# A nanobody against the bS18 acetyltransferase

The surface this nanobody covers is made mostly of beta strands, bordered by loops and a little helix, with aromatic and aliphatic side chains lying among charged ones. It belongs to the [ribosomal protein bS18]-alanine N-acetyltransferase of Peptoniphilus.

Target sequence: MKKITRIANKKDVDAIYEIEVENFEFPWSKNSIENAIVKDDLQDIIITEVDRKIVGYISYMIVFDEIHIANVAVKSEFRGQKISLDLFDFLTKMADEKKLKITLEVEEKNKIAFNLYRKYNFKILGKRNDYYGIDRDAYIMWRE

Starting nanobody: EVQLVESGGGLVQAGGSLRLSCVASGITVSTMIGAWYRQPPGNERDWVATIYDSKKYYADSVKGRFTVSRDNAKNTLYLQMNSLEPEDTATYYCWDFRRQIWGQGTLVTVSS

Backbone model:
């Protein structure tokens, strides 16, 4: 079993889109994913592949000295196999090399994601009521 | 449903001013990474300005003339355009990073 984590390229768009649609109520379009990978210099996507199959990704944007995470997703059949650790190891290494901070939003009740982010030294910066809908509050988390 | 609706475009003489509005629904502008882009006739869409939190960023061509801002109570982004030049003629769009959503655009025409 061979795992590789890397920056996405144009050939990865369809595979990323399939994971996006599986995981999100309001998925990005293929055109938006392609634009983030190819056209917009401030956006990018990190992917992890297992035996040449893309199984997870992080989409993000760099704004000044901060990385802003939009989506983090892992294919359902690969959850529990530490794919998110591979993604965040890559992201945080890149952030440290470039002296970038990282911020994200996470639903308050999503304890699994919250604990993952705490492992990578994210701290709560604030809370937004009803961010994901009525009674679905979000923590805003930040990593130095 | 997430929507961005631009307004405030129109015909203005060179040297004049306009304020564009982008009303958001389904997302909250206070935490939005929001941007303004413009598409001159027959050209590709160009970045104009970005706002996030208290931070604002501008393309060199508009620095000192344009100001991006927001009103959290009205859930609205603004683009204040001063000292307009004919080269500013374009359809102006607002954009949200997290949802990758564009508005429909509002046309600004600057006449000499």

All structures and binding outcomes here come from computation, not measurement. Each design makes one or more swaps in the incumbent, the best design so far. Numbering runs sequentially along each chain rather than following an antibody scheme, and residues are the binder's unless identified as the target's.

## The strand face and the CDR3 loop

Ile33 to Phe with Lys55 to Arg: good idea or bad idea for binding? Good idea: predicted affinity rises sharply, and this design becomes the incumbent. In CDR1, Ile33 touches target Val63 and His68, whereas Phe33 spans target Met61 and His68. In CDR2, Lys55 pairs with target Asp65 and Glu66; Arg55 keeps only the Glu66 salt bridge but also lies against target Trp142. Thr31 and Trp47 gain contacts too. Both new side chains offer flat packing surfaces, and neither can take sole credit.

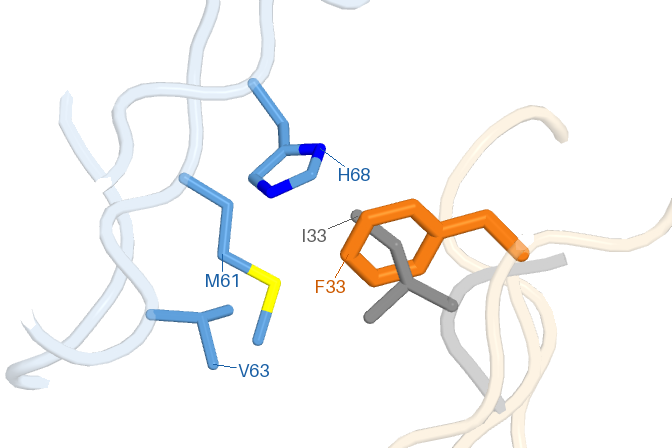
Ile33 to Phe, with the old side chain gray, the new one orange, and target Met61, Val63 and His68 blue. Here and below, any dashes link polar atoms that lie close in one sampled model; some don't hold up in repeat predictions, and the text doesn't count them.

Does swapping Phe97 to Tyr and Gln100 to Lys affect binding? It seems to: predicted binding weakens greatly. In the incumbent's CDR3, Phe97 nestles among target Trp28, Tyr60, Met61, His68 and Ala70, while Gln100 touches target Trp28 and Ser32 and hydrogen-bonds to target Gln43. The new design cannot be placed reliably, so contacts cannot explain the loss.

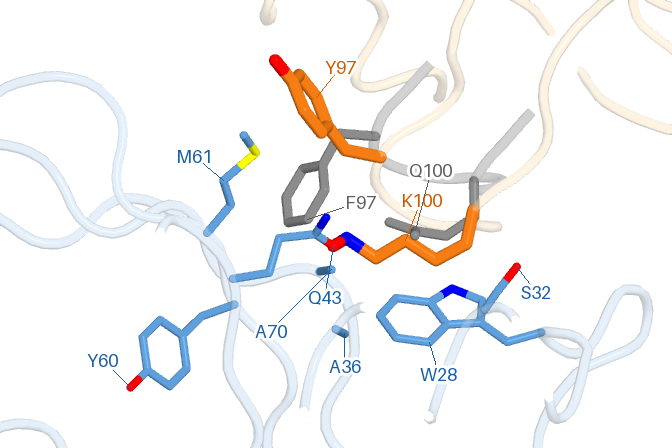
Phe97 to Tyr and Gln100 to Lys, near target Trp28, Ser32, Gln43 and Tyr60.

Would a design with Phe33 to Gln and Gln100 to Leu outcompete the incumbent? No, it is predicted to lose badly. It gives up the ring against target Met61 and His68, along with the amide that bonds to target Gln43. Either could matter, but the model finds no trustworthy arrangement for the complex.

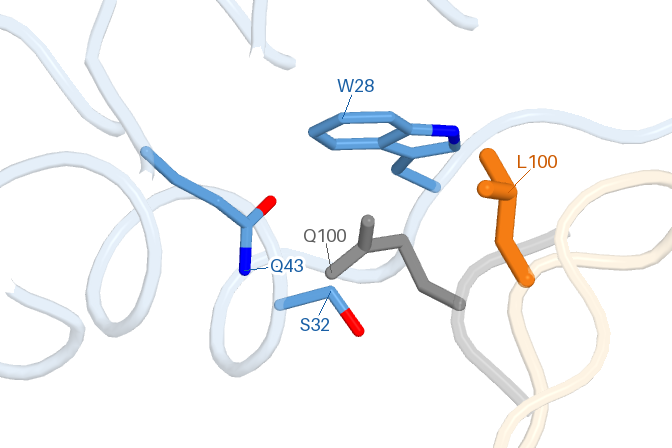
Gln100 to Leu, overlaid on the earlier design's pose, with target Trp28, Ser32 and Gln43.

Does Phe97 to Tyr alone damage binding? It does; modelled binding suffers. Tyr97 hydrogen-bonds to the backbone of target Tyr60 and Met61 and reaches target Gln43, but loses touch with target His68. The new bonds may not repay the cost of stripping water from a hydroxyl and fitting it into a largely nonpolar pocket.

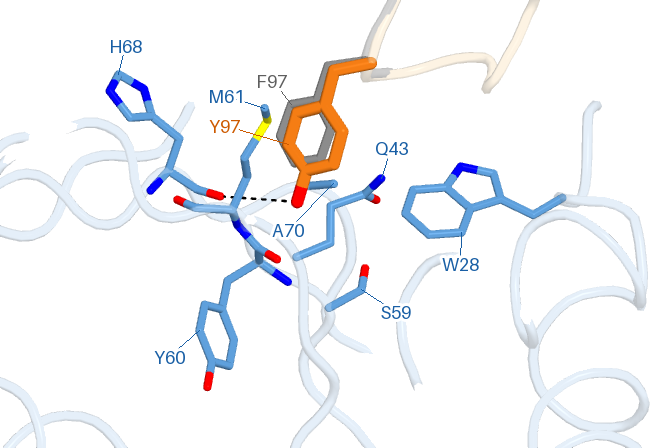
Phe97 to Tyr among target Gln43, Tyr60, Met61 and His68.

## CDR2 and the neighboring loops

Does Thr50 to Ile leave binding unchanged? No, predicted binding goes up, and the swap is carried forward. Thr50 in CDR2 makes no lasting contact, while Ile50 rests on target Val63, which Trp47 in turn releases. A larger, wholly nonpolar side chain probably suits that valine better than threonine does.

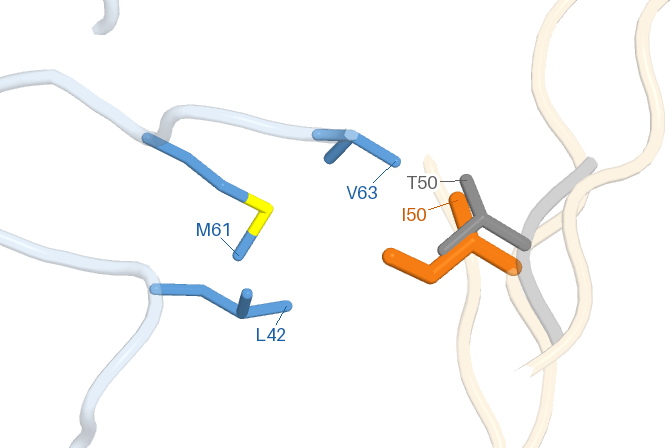
Thr50 to Ile beside target Leu42, Met61 and Val63.

Is Tyr57 to Glu a good idea or a bad one? Neither, really: computed binding holds steady, and the incumbent stays. Tyr57 in CDR2 lies along target Val63, Phe64 and Glu66, hydrogen-bonding to the last. Glu57 keeps the first two and bonds to the target's Phe64 backbone instead. Elsewhere, Glu44 gains a salt bridge to target Lys39 and Arg55 leaves target Trp142, among other shifts that may cancel out.

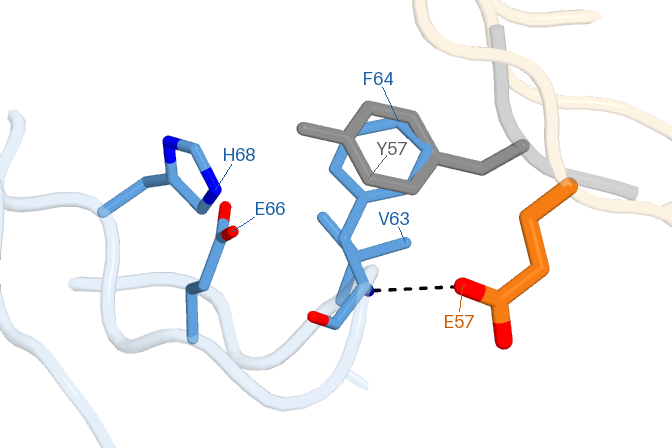
Tyr57 to Glu alongside target Val63, Phe64 and Glu66.

Does Thr31 to Ser affect how the nanobody binds? It doesn't appear to in the model, so Thr31 stays. Both versions of this CDR1 residue touch target Tyr131, though serine loses the hydrogen bond from its backbone to target Arg128. That bond and threonine's methyl group seem to contribute little.

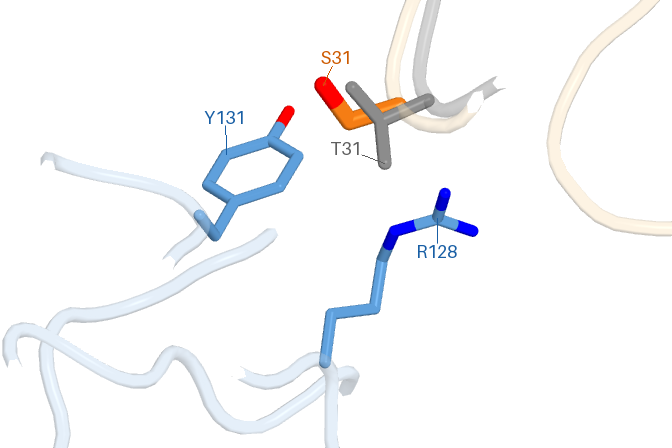
Thr31 to Ser beside target Arg128 and Tyr131.

Would Tyr52 to Arg with Gln100 to Glu beat the incumbent to the target? No, the design is expected to lose by a wide margin. Tyr52 in CDR2 touches target His68 and Arg128 and hydrogen-bonds to target Glu105. Arg52 keeps the target's His68, forms a salt bridge with its Glu105 and bonds to its Ile69 backbone, while Arg98 loses its own bond to that backbone. Glu100 retains its packing but drops the bond to target Gln43. Competition between the arginines or loss of the amide could be responsible; the paired swap cannot separate them.

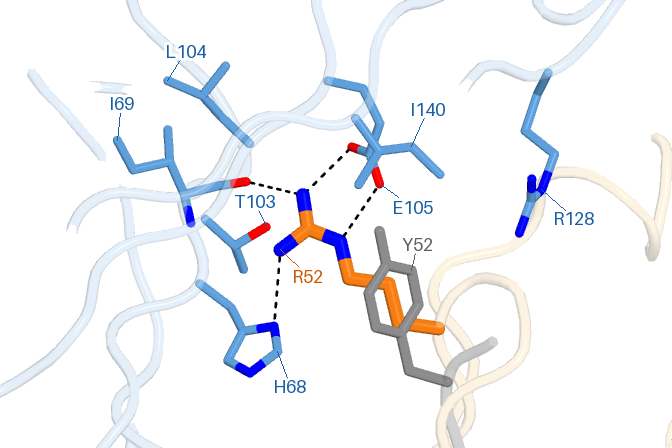
Tyr52 to Arg near target His68, Ile69, Glu105 and Arg128.

Does Tyr57 to Phe with Phe97 to Leu harm binding? It does, severely, by prediction. Phe57 keeps target Val63 and Phe64 but loses target Glu66. Leu97 touches only target Gln43 and Met61, giving up the target's Trp28, Tyr60, His68 and Ala70. An underfilled pocket is a plausible cause, although neither swap is tested alone.

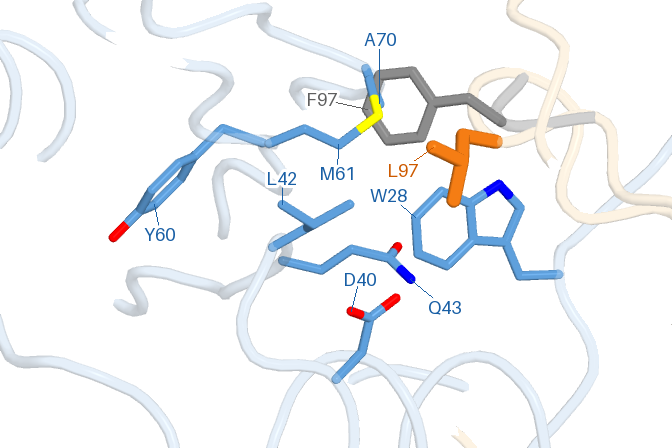
Phe97 to Leu among target Trp28, Gln43, Tyr60 and Met61.

Do Thr31 to Arg and Asp53 to Tyr together leave binding unchanged? Yes, predicted binding is about the same, and neither is kept. Arg31 still touches target Tyr131, and hydrogen-bonds to the target's Asn129 backbone instead of its Arg128. In CDR2, Tyr53 trades a salt bridge with target Arg128 for a hydrogen bond, and leans on that arginine and target Ile140. The exchanges appear to balance.

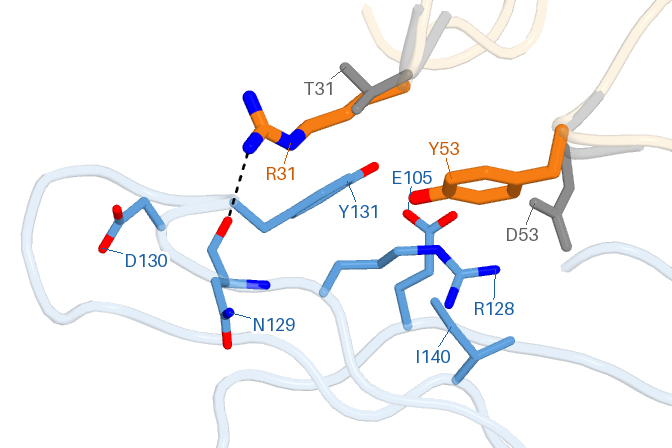
Thr31 to Arg and Asp53 to Tyr, with target Arg128, Asn129, Tyr131 and Ile140.

How about Tyr52 to Trp: good idea or bad? Good idea: predicted affinity rises, making this the incumbent. Trp52 preserves the contact with target His68 and the hydrogen bond to target Glu105, leaves target Arg128, and reaches target Thr103, Ile140 and Trp142. Phe97 also picks up target Gln43. The indole probably helps by covering more of the strands while still offering a hydrogen-bond donor.

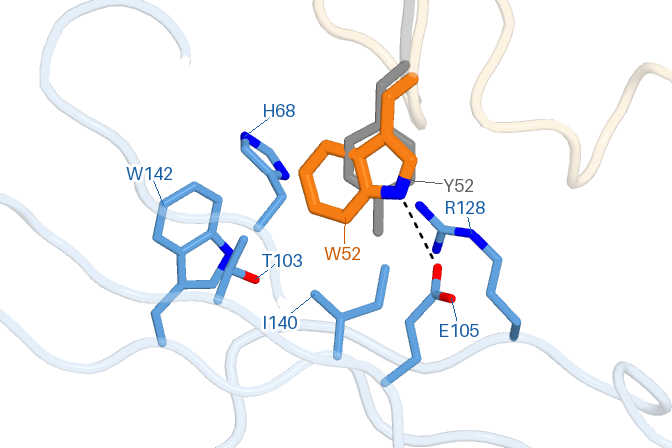
Tyr52 to Trp among target His68, Thr103, Glu105, Ile140 and Trp142.

Does Tyr57 to Ile make a difference? It seems to: computed binding weakens. Ile57 holds only target Val63, losing target Phe64 and Glu66, and Trp47 also leaves target Phe64. Since glutamate is tolerated here, what isoleucine lacks may be reach and a hydrogen-bonding group rather than a ring.

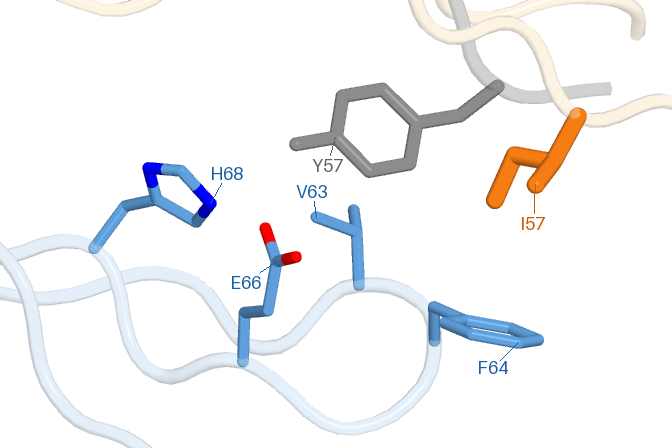
Tyr57 to Ile alongside target Val63, Phe64 and Glu66.

## CDR1 over target Met61 and His68

Would the Phe33 to Val design outcompete the incumbent? No, it is predicted to fall far behind. Val33 keeps target Met61 but not His68, and Trp52 loses its hydrogen bond to target Glu105. Valine looks too small to bridge the two residues that the ring spans.

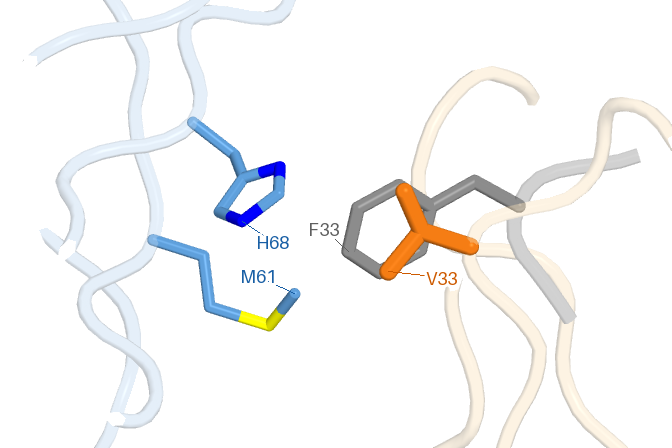
Phe33 to Val beside target Met61 and His68.

Is Phe33 to Leu damaging? It is; modelled binding suffers, though less than with valine. Leu33 keeps target His68 but not Met61, and the bond from Trp52 to target Glu105 again disappears. Being hydrophobic is apparently insufficient without the ring's breadth.

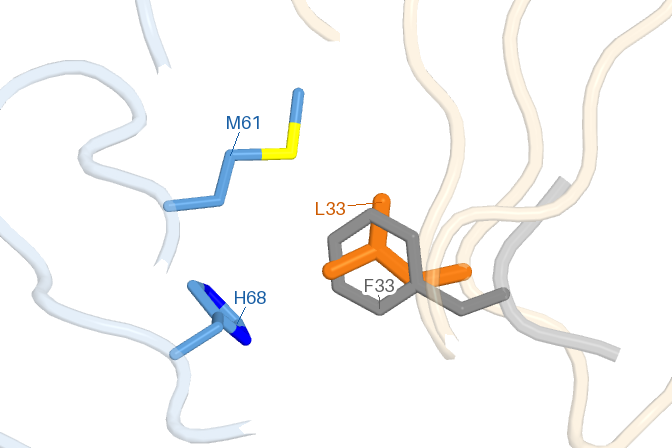
Phe33 to Leu beside target Met61 and His68.

Is binding unchanged by Phe33 to Arg with Arg99 to Asn? No, predicted binding drops steeply. Arg33 touches and hydrogen-bonds to target His68 and pairs with target Glu105, but loses target Met61. In CDR3, Arg99 rests on target Phe26, whereas Asn99 only grazes target Trp28. Arg98 also loses its bond to the target's Ile69 backbone. The new polar contacts seem not to offset these losses, and either swap could be to blame.

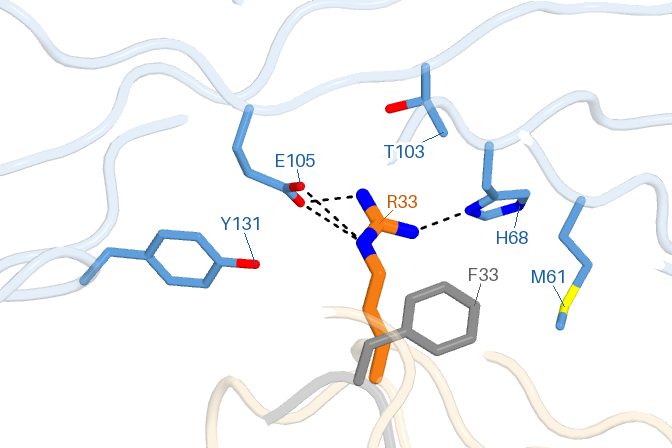
Phe33 to Arg near target Met61, His68 and Glu105.

## The whole interface

The best design carries Ile33 to Phe, Thr50 to Ile, Tyr52 to Trp and Lys55 to Arg. It is predicted to bind far better than the start, and its interface is modelled with confidence.

Final nanobody: EVQLVESGGGLVQAGGSLRLSCVASGITVSTMFGAWYRQPPGNERDWVAIIWDSRKYYADSVKGRFTVSRDNAKNTLYLQMNSLEPEDTATYYCWDFRRQIWGQGTLVTVSS

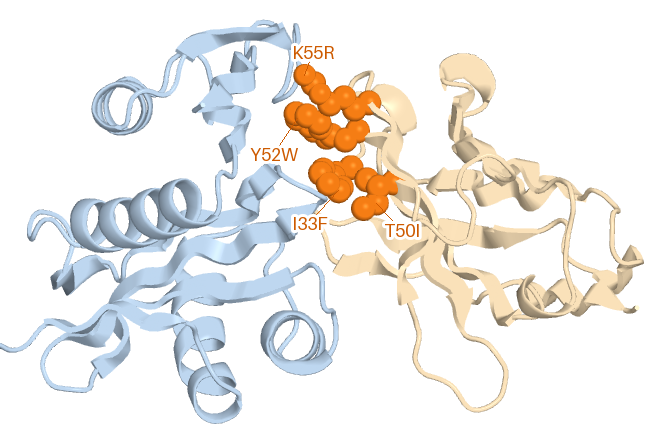
The final complex, with the target pale blue, the binder pale orange and the side chains that differ from the start as orange spheres.

The predictions favor three aromatic side chains around target His68: Phe33 bridging to target Met61, Phe97 filling the pocket by target Trp28 and Tyr60, and Trp52 reaching target Ile140 and Trp142 while bonding to target Glu105. They also favor nonpolar Ile50 against target Val63, and a side chain at 57 that reaches target Phe64 and can hydrogen-bond, as tyrosine and glutamate do.

Arg98, paired with target Glu105, and Gln100, bonded to target Gln43, look worth keeping, as does Arg55, although none is tested alone. Positions 31 and 53 tolerate the swaps tried. The predictions argue against smaller aliphatic residues at 33, a hydroxyl at 97 and isoleucine at 57. More tentatively, because the evidence comes from paired swaps, they discourage leucine at 97, replacing Gln100, and aiming another arginine at target Glu105 from 33 or 52.